A nanobody against Drosophila janus-B

The target is the sex-regulated protein janus-B of Drosophila melanogaster.

Target sequence: MKMFKSLRLLPHIVSPFQKCYSTDLISLVGVPRVKITKGQNRYLLVNIHTHGFTKYGRVIVRGADVDNHLAVFDSILEELEPEGICAKILGGGRILNEAENKKIKIYGTSRTFGGADHTRTRNILQAWTTYKDFKITVKQ

Starting nanobody, numbered sequentially along the chain: EVQLVESGGGLVQPGRSLTLSCAASGFTFPITAFGWYRQAPGKQRELVAAINEDYSIDADSVKGRFTISRDNAKNSIYLQMNSLRPEDTALYYCAAKRATSRKLYWGQGTQVTVSS

Co-folded model of the target and the binder:
Amino acid sequence: MKMFKSLRLLPHIVSPFQKCYSTDLISLVGVPRVKITKGQNRYLLVNIHTHGFTKYGRVIVRGADVDNHLAVFDSILEELEPEGICAKILGGGRILNEAENKKIKIYGTSRTFGGADHTRTRNILQAWTTYKDFKITVKQ
Amino acid sequence: EVQLVESGGGLVQPGRSLTLSCAASGFTFPITAFGWYRQAPGKQRELVAAINEDYSIDADSVKGRFTISRDNAKNSIYLQMNSLRPEDTALYYCAAKRATSRKLYWGQGTQVTVSS
């Protein structure tokens, strides 16, 4: 049912998740903070929360080896929709994950979603167990 | 198939501590988070605390007093309850969250009664 991607044209509002109740707090906790691939990623920085309980909000990083940032956005909707989680896109960019060399470079912007705060993205990746000992750099 | 068995409940005096345990078994699919819920008489079930492999949260009503933890080797989840109050009296449930579904798996509950 991929035909319902029209909401992707409203990147600041993901309104299809109109009911984020207390049971959704455990679902929020269950969302991995980082998902990126080895090599070149287009990425989005995303604030997720249960609707009406923004105090428990989290910022997550989502990247994939895809042709455009809309494809990353569509993947996020597919992940979050079954969970009943609300999302706000904070911007995008690129991540080069040289996993074999333990190096990550964060740079660029998204034409569709604007630029992300790459320093925030670096801090999130640096705290993630997989990347805690990587050299993570930001390019403007 | 998923089984969640709570233990550690009982009658305690205000200001005392109690540790709840939840033994989890029978997982044939990924569990992304565990939680403790409670239900007092005449009230709706509410989340008390939740945990995944990276972090945990707790409800405002128990912040600073209750701590959720997990022991992956024992496949067990714990709730440390300190500075107990009469309003903490409730049936406490362990819950498990399956990936990509809003469905929760529940234990049978363990009673905590805080009274002098």
């Amino acid at each position: 049912m991929k035909m319902f991607k029209s909401l992707r044209l409203l990147p600041h509002i993901v309104s299809p998740f109109q009911k984020c109740y207390s049971t959704d707090l455990i679902s929020l906790v269950g969302v991995p903070r980082v998902k990126i691939t080895k090599g070149q990623n287009r990425y989005l920085l995303v604030n997720i929360h249960t609707h009406g309980f923004t105090k428990y909000g989290r910022v997550i990083v989502r990247g994939a080896d895809v042709d455009n940032h809309l494809a990353v956005f569509d993947s996020i909707l597919e992940e979050l929709e079954p969970e009943g989680i609300c999302a706000k896109i904070l911007g995008g960019g690129r991540i080069l994950n040289e996993a074999e060399n333990k190096k990550i470079k964060i740079y660029g912007t998204s034409r569709t979603f604007g630029g992300a705060d790459h320093t925030r993205t670096r801090n999130i990746l640096q705290a993630w167990t997989t990347y805690k000992d990587f050299k993570i750099t930001v390019k403007q | 198939e998923v089984q969640l068995v709570e233990s550690g409940g009982g009658l305690v005096q205000p200001g005392r501590s109690l540790t709840l345990s939840c033994a989890a078994s029978g997982f044939t699919f990924p569990i992304t988070a565990f939680g403790w819920y409670r239900q007092a008489p005449g009230k709706q079930r509410e989340l008390v605390a939740a945990i995944n492999e990276d972090y945990s949260i707790d409800a405002d009503s128990v912040k600073g007093r209750f701590t959720i933890s997990r022991d992956n080797a024992k496949n067990s989840i714990y709730l440390q309850m300190n500075s107990l109050r009469p309003e903490d009296t409730a049936l406490y449930y362990c819950a498990a969250k399956r990936a990509t579904s809003r469905k929760l798996y529940w234990g049978q509950g363990t009673q905590v009664t805080v009274s002098s």

All structures and binding outcomes described here are computed predictions, not measurements.

Applied to the starting binder, the initial template, N52->I and S101->R are predicted to be severely detrimental to binding. Binder N52, in CDR2, rests against target V29 and hydrogen-bonds to its backbone, while S101, in CDR3, only grazes target E83. An isoleucine side chain cannot make that bond, a plausible cause, but the variant cannot be placed reliably on the target, so its contacts are unknown.

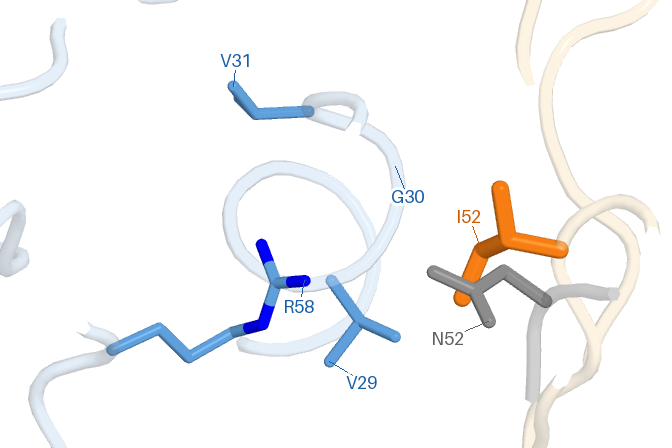
N52->I beside target V29, G30, V31 and R58, with the old side chain gray, the new one orange and target residues blue. The close-ups each come from a single predicted structure, whose polar contacts are dashed; the text goes by what most predictions agree on, which may be fewer bonds.

Against the template, a variant with Y55->W and T100->G is predicted to bind more strongly. The CDR2 tryptophan keeps the tyrosine's contacts with target V29 and R58 and also reaches L28, while binder position 100 remains marginal. The broader ring probably covers more nonpolar surface, although glycine may help CDR3 bend. Both substitutions enter the template.

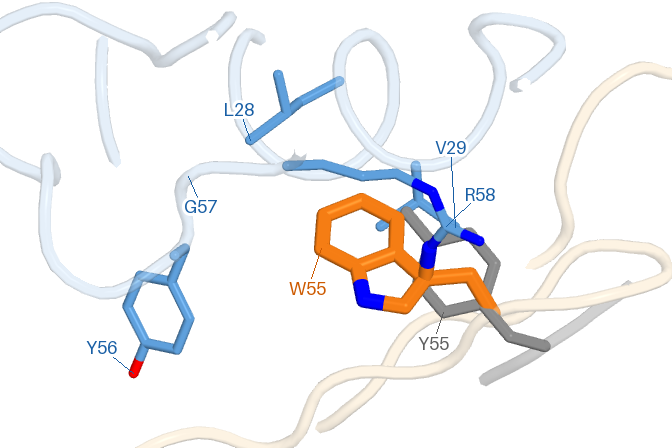
Y55->W among target L28, V29, Y56, G57 and R58.

Taken together, T32->S and F34->M appear binding-neutral in the prediction. In CDR1, serine lies against target G30 as threonine does, and either side chain at 34 only brushes target I26. A new hydrogen bond from the binder's S101 backbone to target E83 brings no evident benefit, and the template stands.

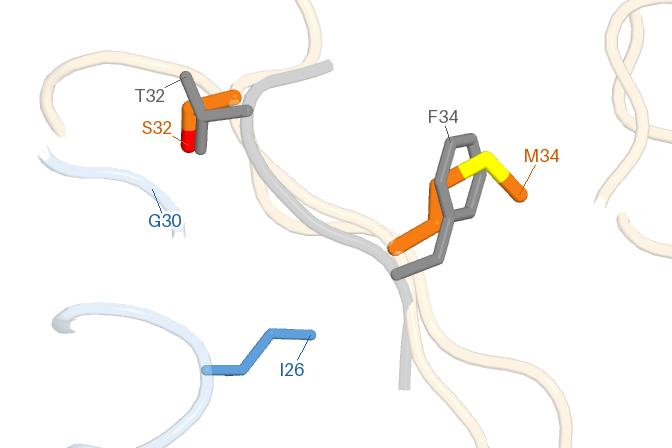
T32->S and F34->M near target I26 and G30.

In the presence of F34->M and D58->Y, modelled binding appears unaffected. Binder position 34 stays peripheral, while 58, in CDR2, goes from a glancing contact to a backbone hydrogen bond with target Y56. Binder R102 also reaches target M3 and Q18. The extra contacts yield no advantage, and neither substitution is kept.

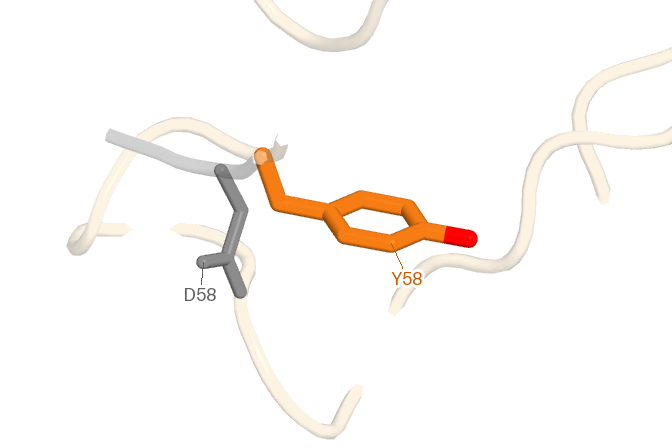
D58->Y, with no target residue near enough to be drawn.

If T32->S and W55->G are made, the template is expected to remain the better binder. Serine still meets target G30, but glycine gives up the ring's contacts with target L28, V29 and R58. Since T32->S is tolerated in an earlier variant, removal of the ring is the likelier cause.

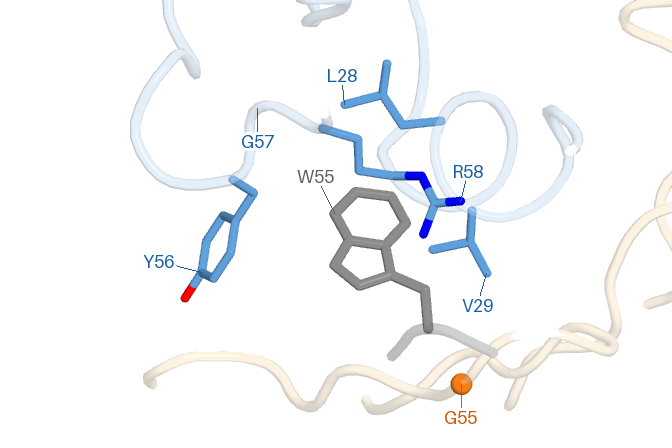
W55->G among target L28, V29, Y56, G57 and R58.

Applied to the template, A33->L and R102->T are predicted to impair binding. In CDR1, the small A33 sits against target V29; leucine spreads onto target I26 and G30 too, and the binder shifts. In CDR3, threonine loses the arginine's contacts with target P82 and E83. Crowding at 33, shorter reach at 102, or both may be responsible.

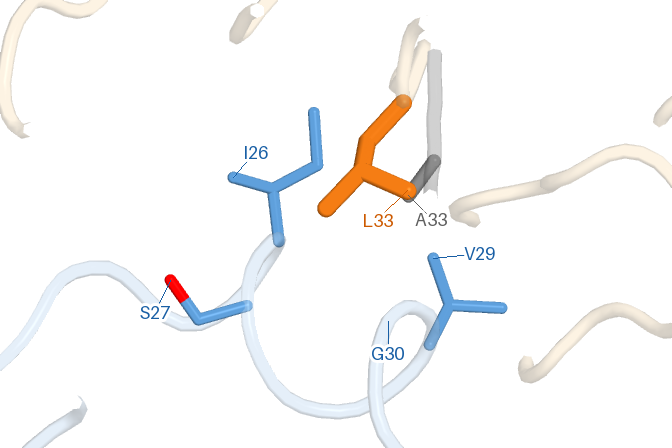
A33->L beside target I26, S27, V29 and G30.

Compared with the template, a variant with F34->W and A59->V is computed to be equivalent. Even tryptophan at 34 hardly reaches target I26. Valine, in CDR2, meets target Y56 more fully than alanine, but binder I57 loses that contact, suggesting an even exchange. The template is unchanged.

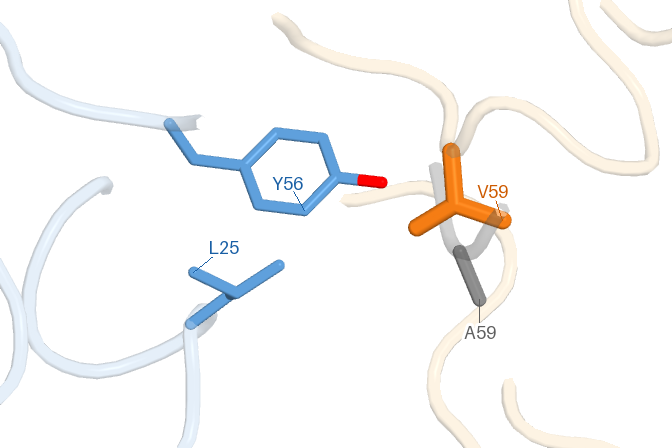
A59->V near target L25 and Y56.

As a pair, T32->S and S101->E appear to favor binding in the model, and both are carried forward. Binder position 32 still touches target G30, and 101 still only skirts target E83. Binder R102 gains a hydrogen bond to the backbone of target P82, while binder I57 leaves target Y56. These contacts do not clearly explain the gain.

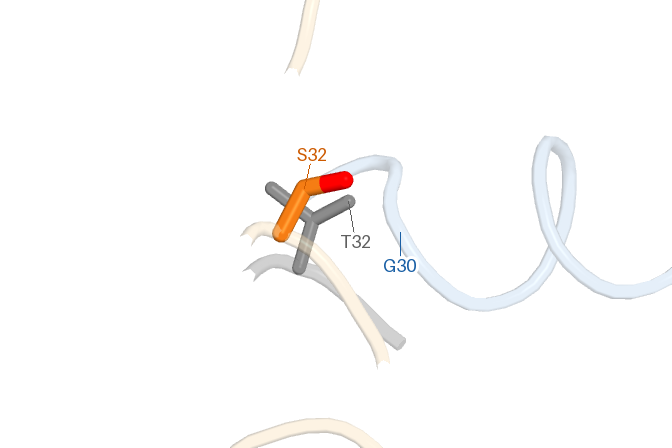
T32->S beside target G30.

With W55->I and D58->Y present, predicted binding is diminished, and the template stands. Isoleucine retains target V29 and R58 but falls short of L28, and binder Y58 again makes a backbone hydrogen bond to target Y56. Because D58->Y is tolerated earlier, the smaller side chain at 55 is the more probable liability.

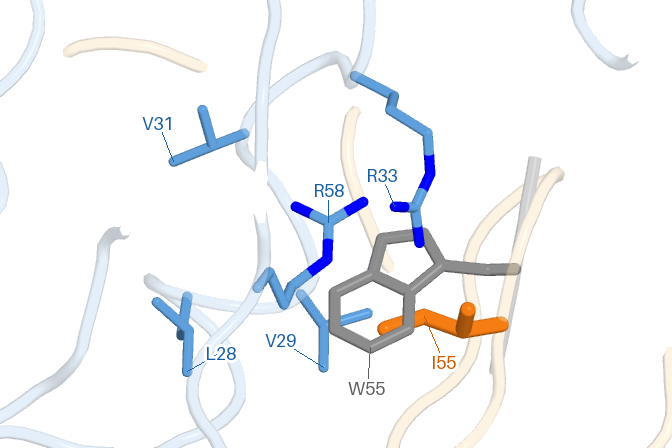
W55->I among target L28, V29, V31, R33 and R58.

If F34->M and N52->S are introduced, the variant is expected to match the template, which is retained. Serine preserves both the asparagine's packing against target V29 and its hydrogen bond to that backbone, while methionine remains at the margin. Binder D54 gains a salt bridge to target R58, perhaps offset by binder A33 losing target V29.

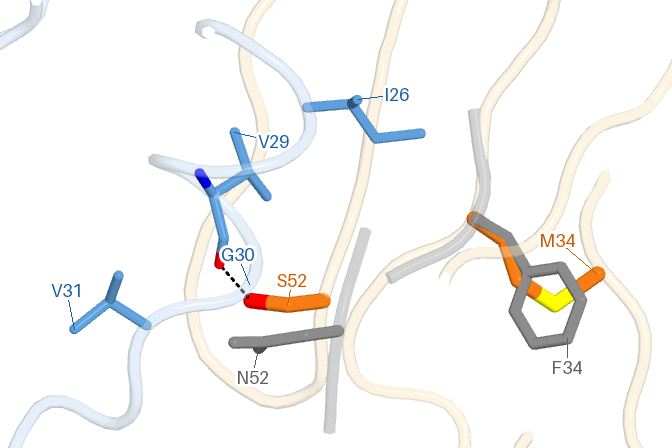
N52->S and F34->M near target I26, V29, G30 and V31.

Applied together, N52->F and K97->Y are predicted to be detrimental to binding. Phenylalanine covers target V29, G30 and P32 but forfeits the hydrogen bond to the V29 backbone. In CDR3, tyrosine keeps the lysine's packing against target I26 and S27 but replaces its salt bridge to target E83 with a hydrogen bond. Either polar change could contribute, and neither substitution is adopted.

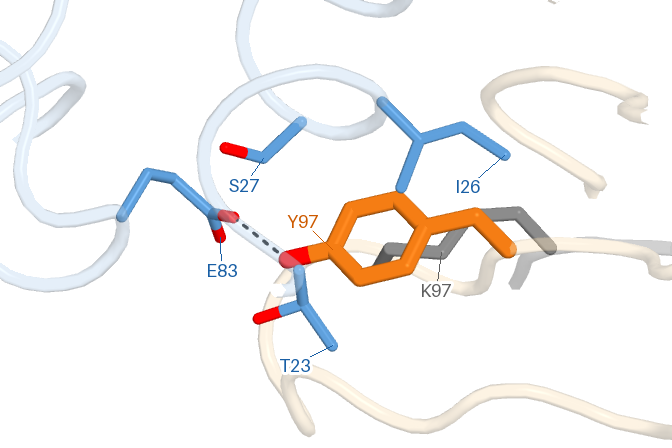
K97->Y beside target T23, I26, S27 and E83.

Relative to the template, a variant with N52->L and R102->I is predicted to be far weaker. Leucine likewise touches target V29, G30 and P32 without bonding to the backbone, and may bury a polar group with no partner. Isoleucine loses the arginine's hydrogen bonds to target Y21 and the P82 backbone, so the cost may be shared.

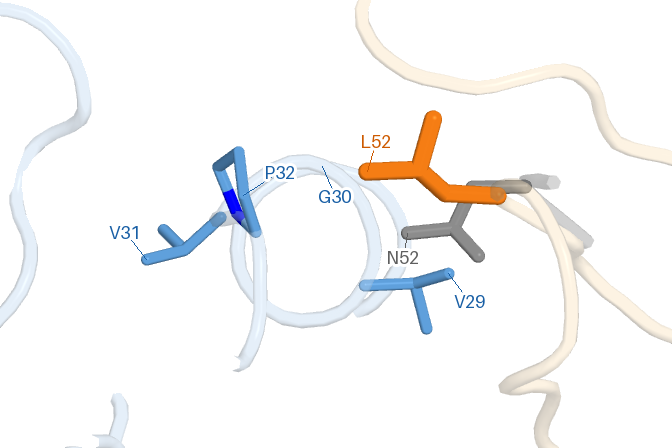
N52->L beside target V29, G30, V31 and P32.

Taken together, N52->S and K103->P appear to favor modelled binding, and both join the template. Serine keeps the bond to target V29, and binder D54 again engages target R58 through a salt bridge and a backbone hydrogen bond. Neither lysine nor proline at 103 makes lasting contact. As N52->S gives no gain alongside F34->M, proline may help indirectly by restraining CDR3.

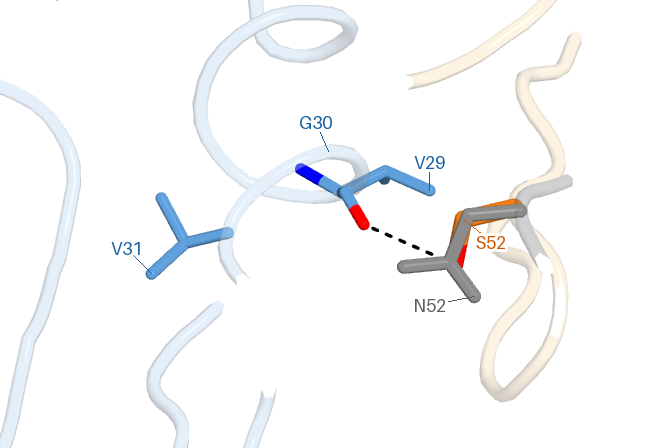
N52->S beside target V29, G30 and V31.

In the presence of A33->I and K97->L, predicted binding is greatly diminished. In the template, A33 fits against target I26 and V29, and K97 lies along target I26 and S27 while pairing with E83. The variant yields no reliable bound arrangement, so crowding by isoleucine and loss of the charge pair are only inferences.

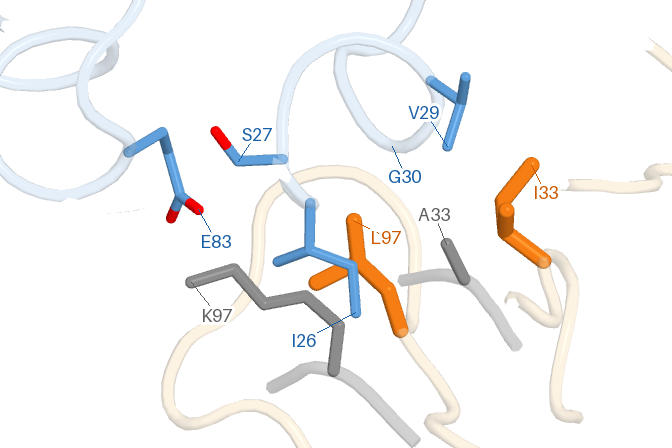
K97->L and A33->I among target I26, S27, V29, G30 and E83.

If D54->E and W55->F are made, the template is expected to stay ahead as a binder. The longer glutamate, in CDR2, still touches target W128 but loses both the salt bridge and the backbone hydrogen bond to target R58. Phenylalanine holds target V29 and R58 but misses L28. Either loss could account for the decline.

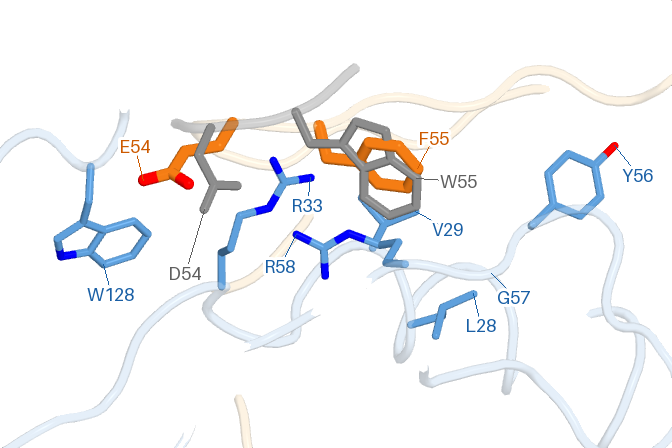
W55->F and D54->E near target L28, V29, R58 and W128.

Applied to the template, S32->H and K97->Y are predicted to be neutral for binding and are not kept. Histidine maintains the contact with target G30. Tyrosine trades the salt bridge to target E83 for a hydrogen bond and adds packing against target G30 and E83, which may compensate. This tolerance points toward N52->F as the liability in the earlier pairing.

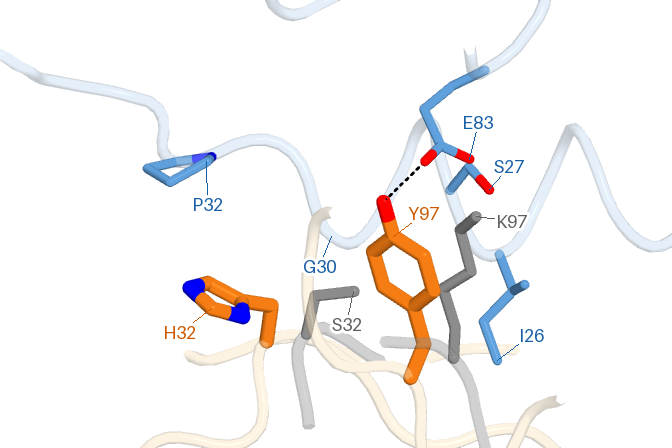
K97->Y and S32->H among target I26, S27, G30, P32 and E83.

Against the template, a variant with S32->T and D54->E is computed to bind more weakly. Threonine makes less contact than serine with target G30, and glutamate again keeps target W128 while losing R58. The recurrence suggests that length matters at 54 even when charge is conserved, although D54->E is never tested alone.

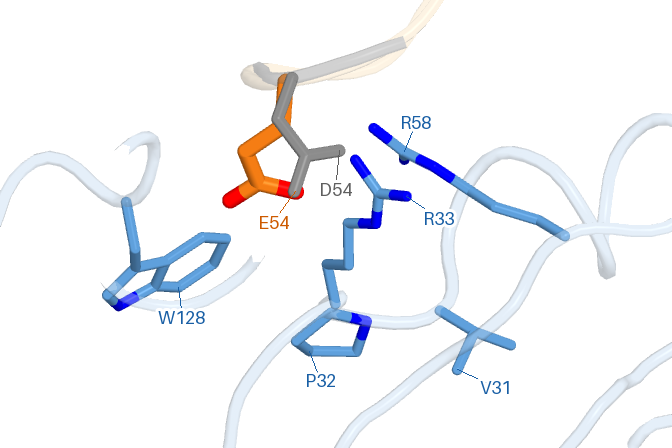
D54->E near target V31, P32, R33, R58 and W128.

The best design overall carries T32->S, N52->S, Y55->W, T100->G, S101->E and K103->P. It is predicted to bind far better than the starting nanobody, with a confidently modelled interface.

Final sequence: EVQLVESGGGLVQPGRSLTLSCAASGFTFPISAFGWYRQAPGKQRELVAAISEDWSIDADSVKGRFTISRDNAKNSIYLQMNSLRPEDTALYYCAAKRAGERPLYWGQGTQVTVSS

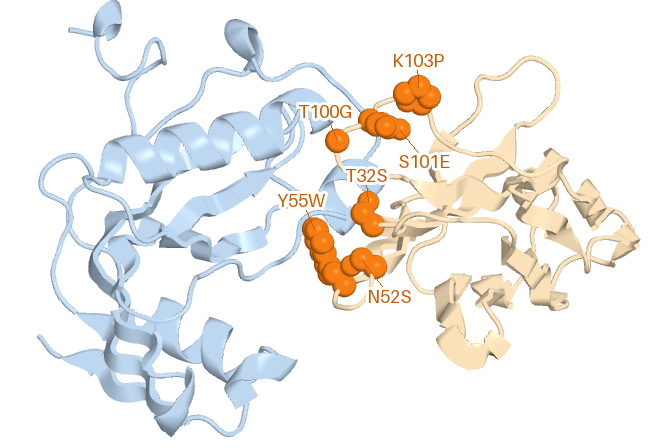
The final complex, with the target pale blue, the binder pale orange and side chains that differ from the start as orange spheres.

The predictions favor a binder that covers the largely nonpolar target stretch from L25 to G30 and pairs with the charges around it. Binder A33, L47, A50, W55, I57 and L104 supply the cover, while D54, D60 and K97 form salt bridges with target R58, K55 and E83, respectively.

Since the substitutions come in pairs, preferences at single positions are inferred. The models favor tryptophan at binder position 55, broad enough to reach target L28; serine or asparagine at 52, to bond to the target V29 backbone; aspartate at 54; and alanine at 33. Position 97 suits a side chain that both packs and offers target E83 a polar partner, as lysine and tyrosine do, whereas 34 tolerates several large nonpolar residues. The predictions disfavor hydrophobic residues at 52, added bulk at 33, smaller side chains at 55, glutamate at 54 and, less certainly, replacement of R102. Additional contacts alone are no assurance of stronger predicted binding.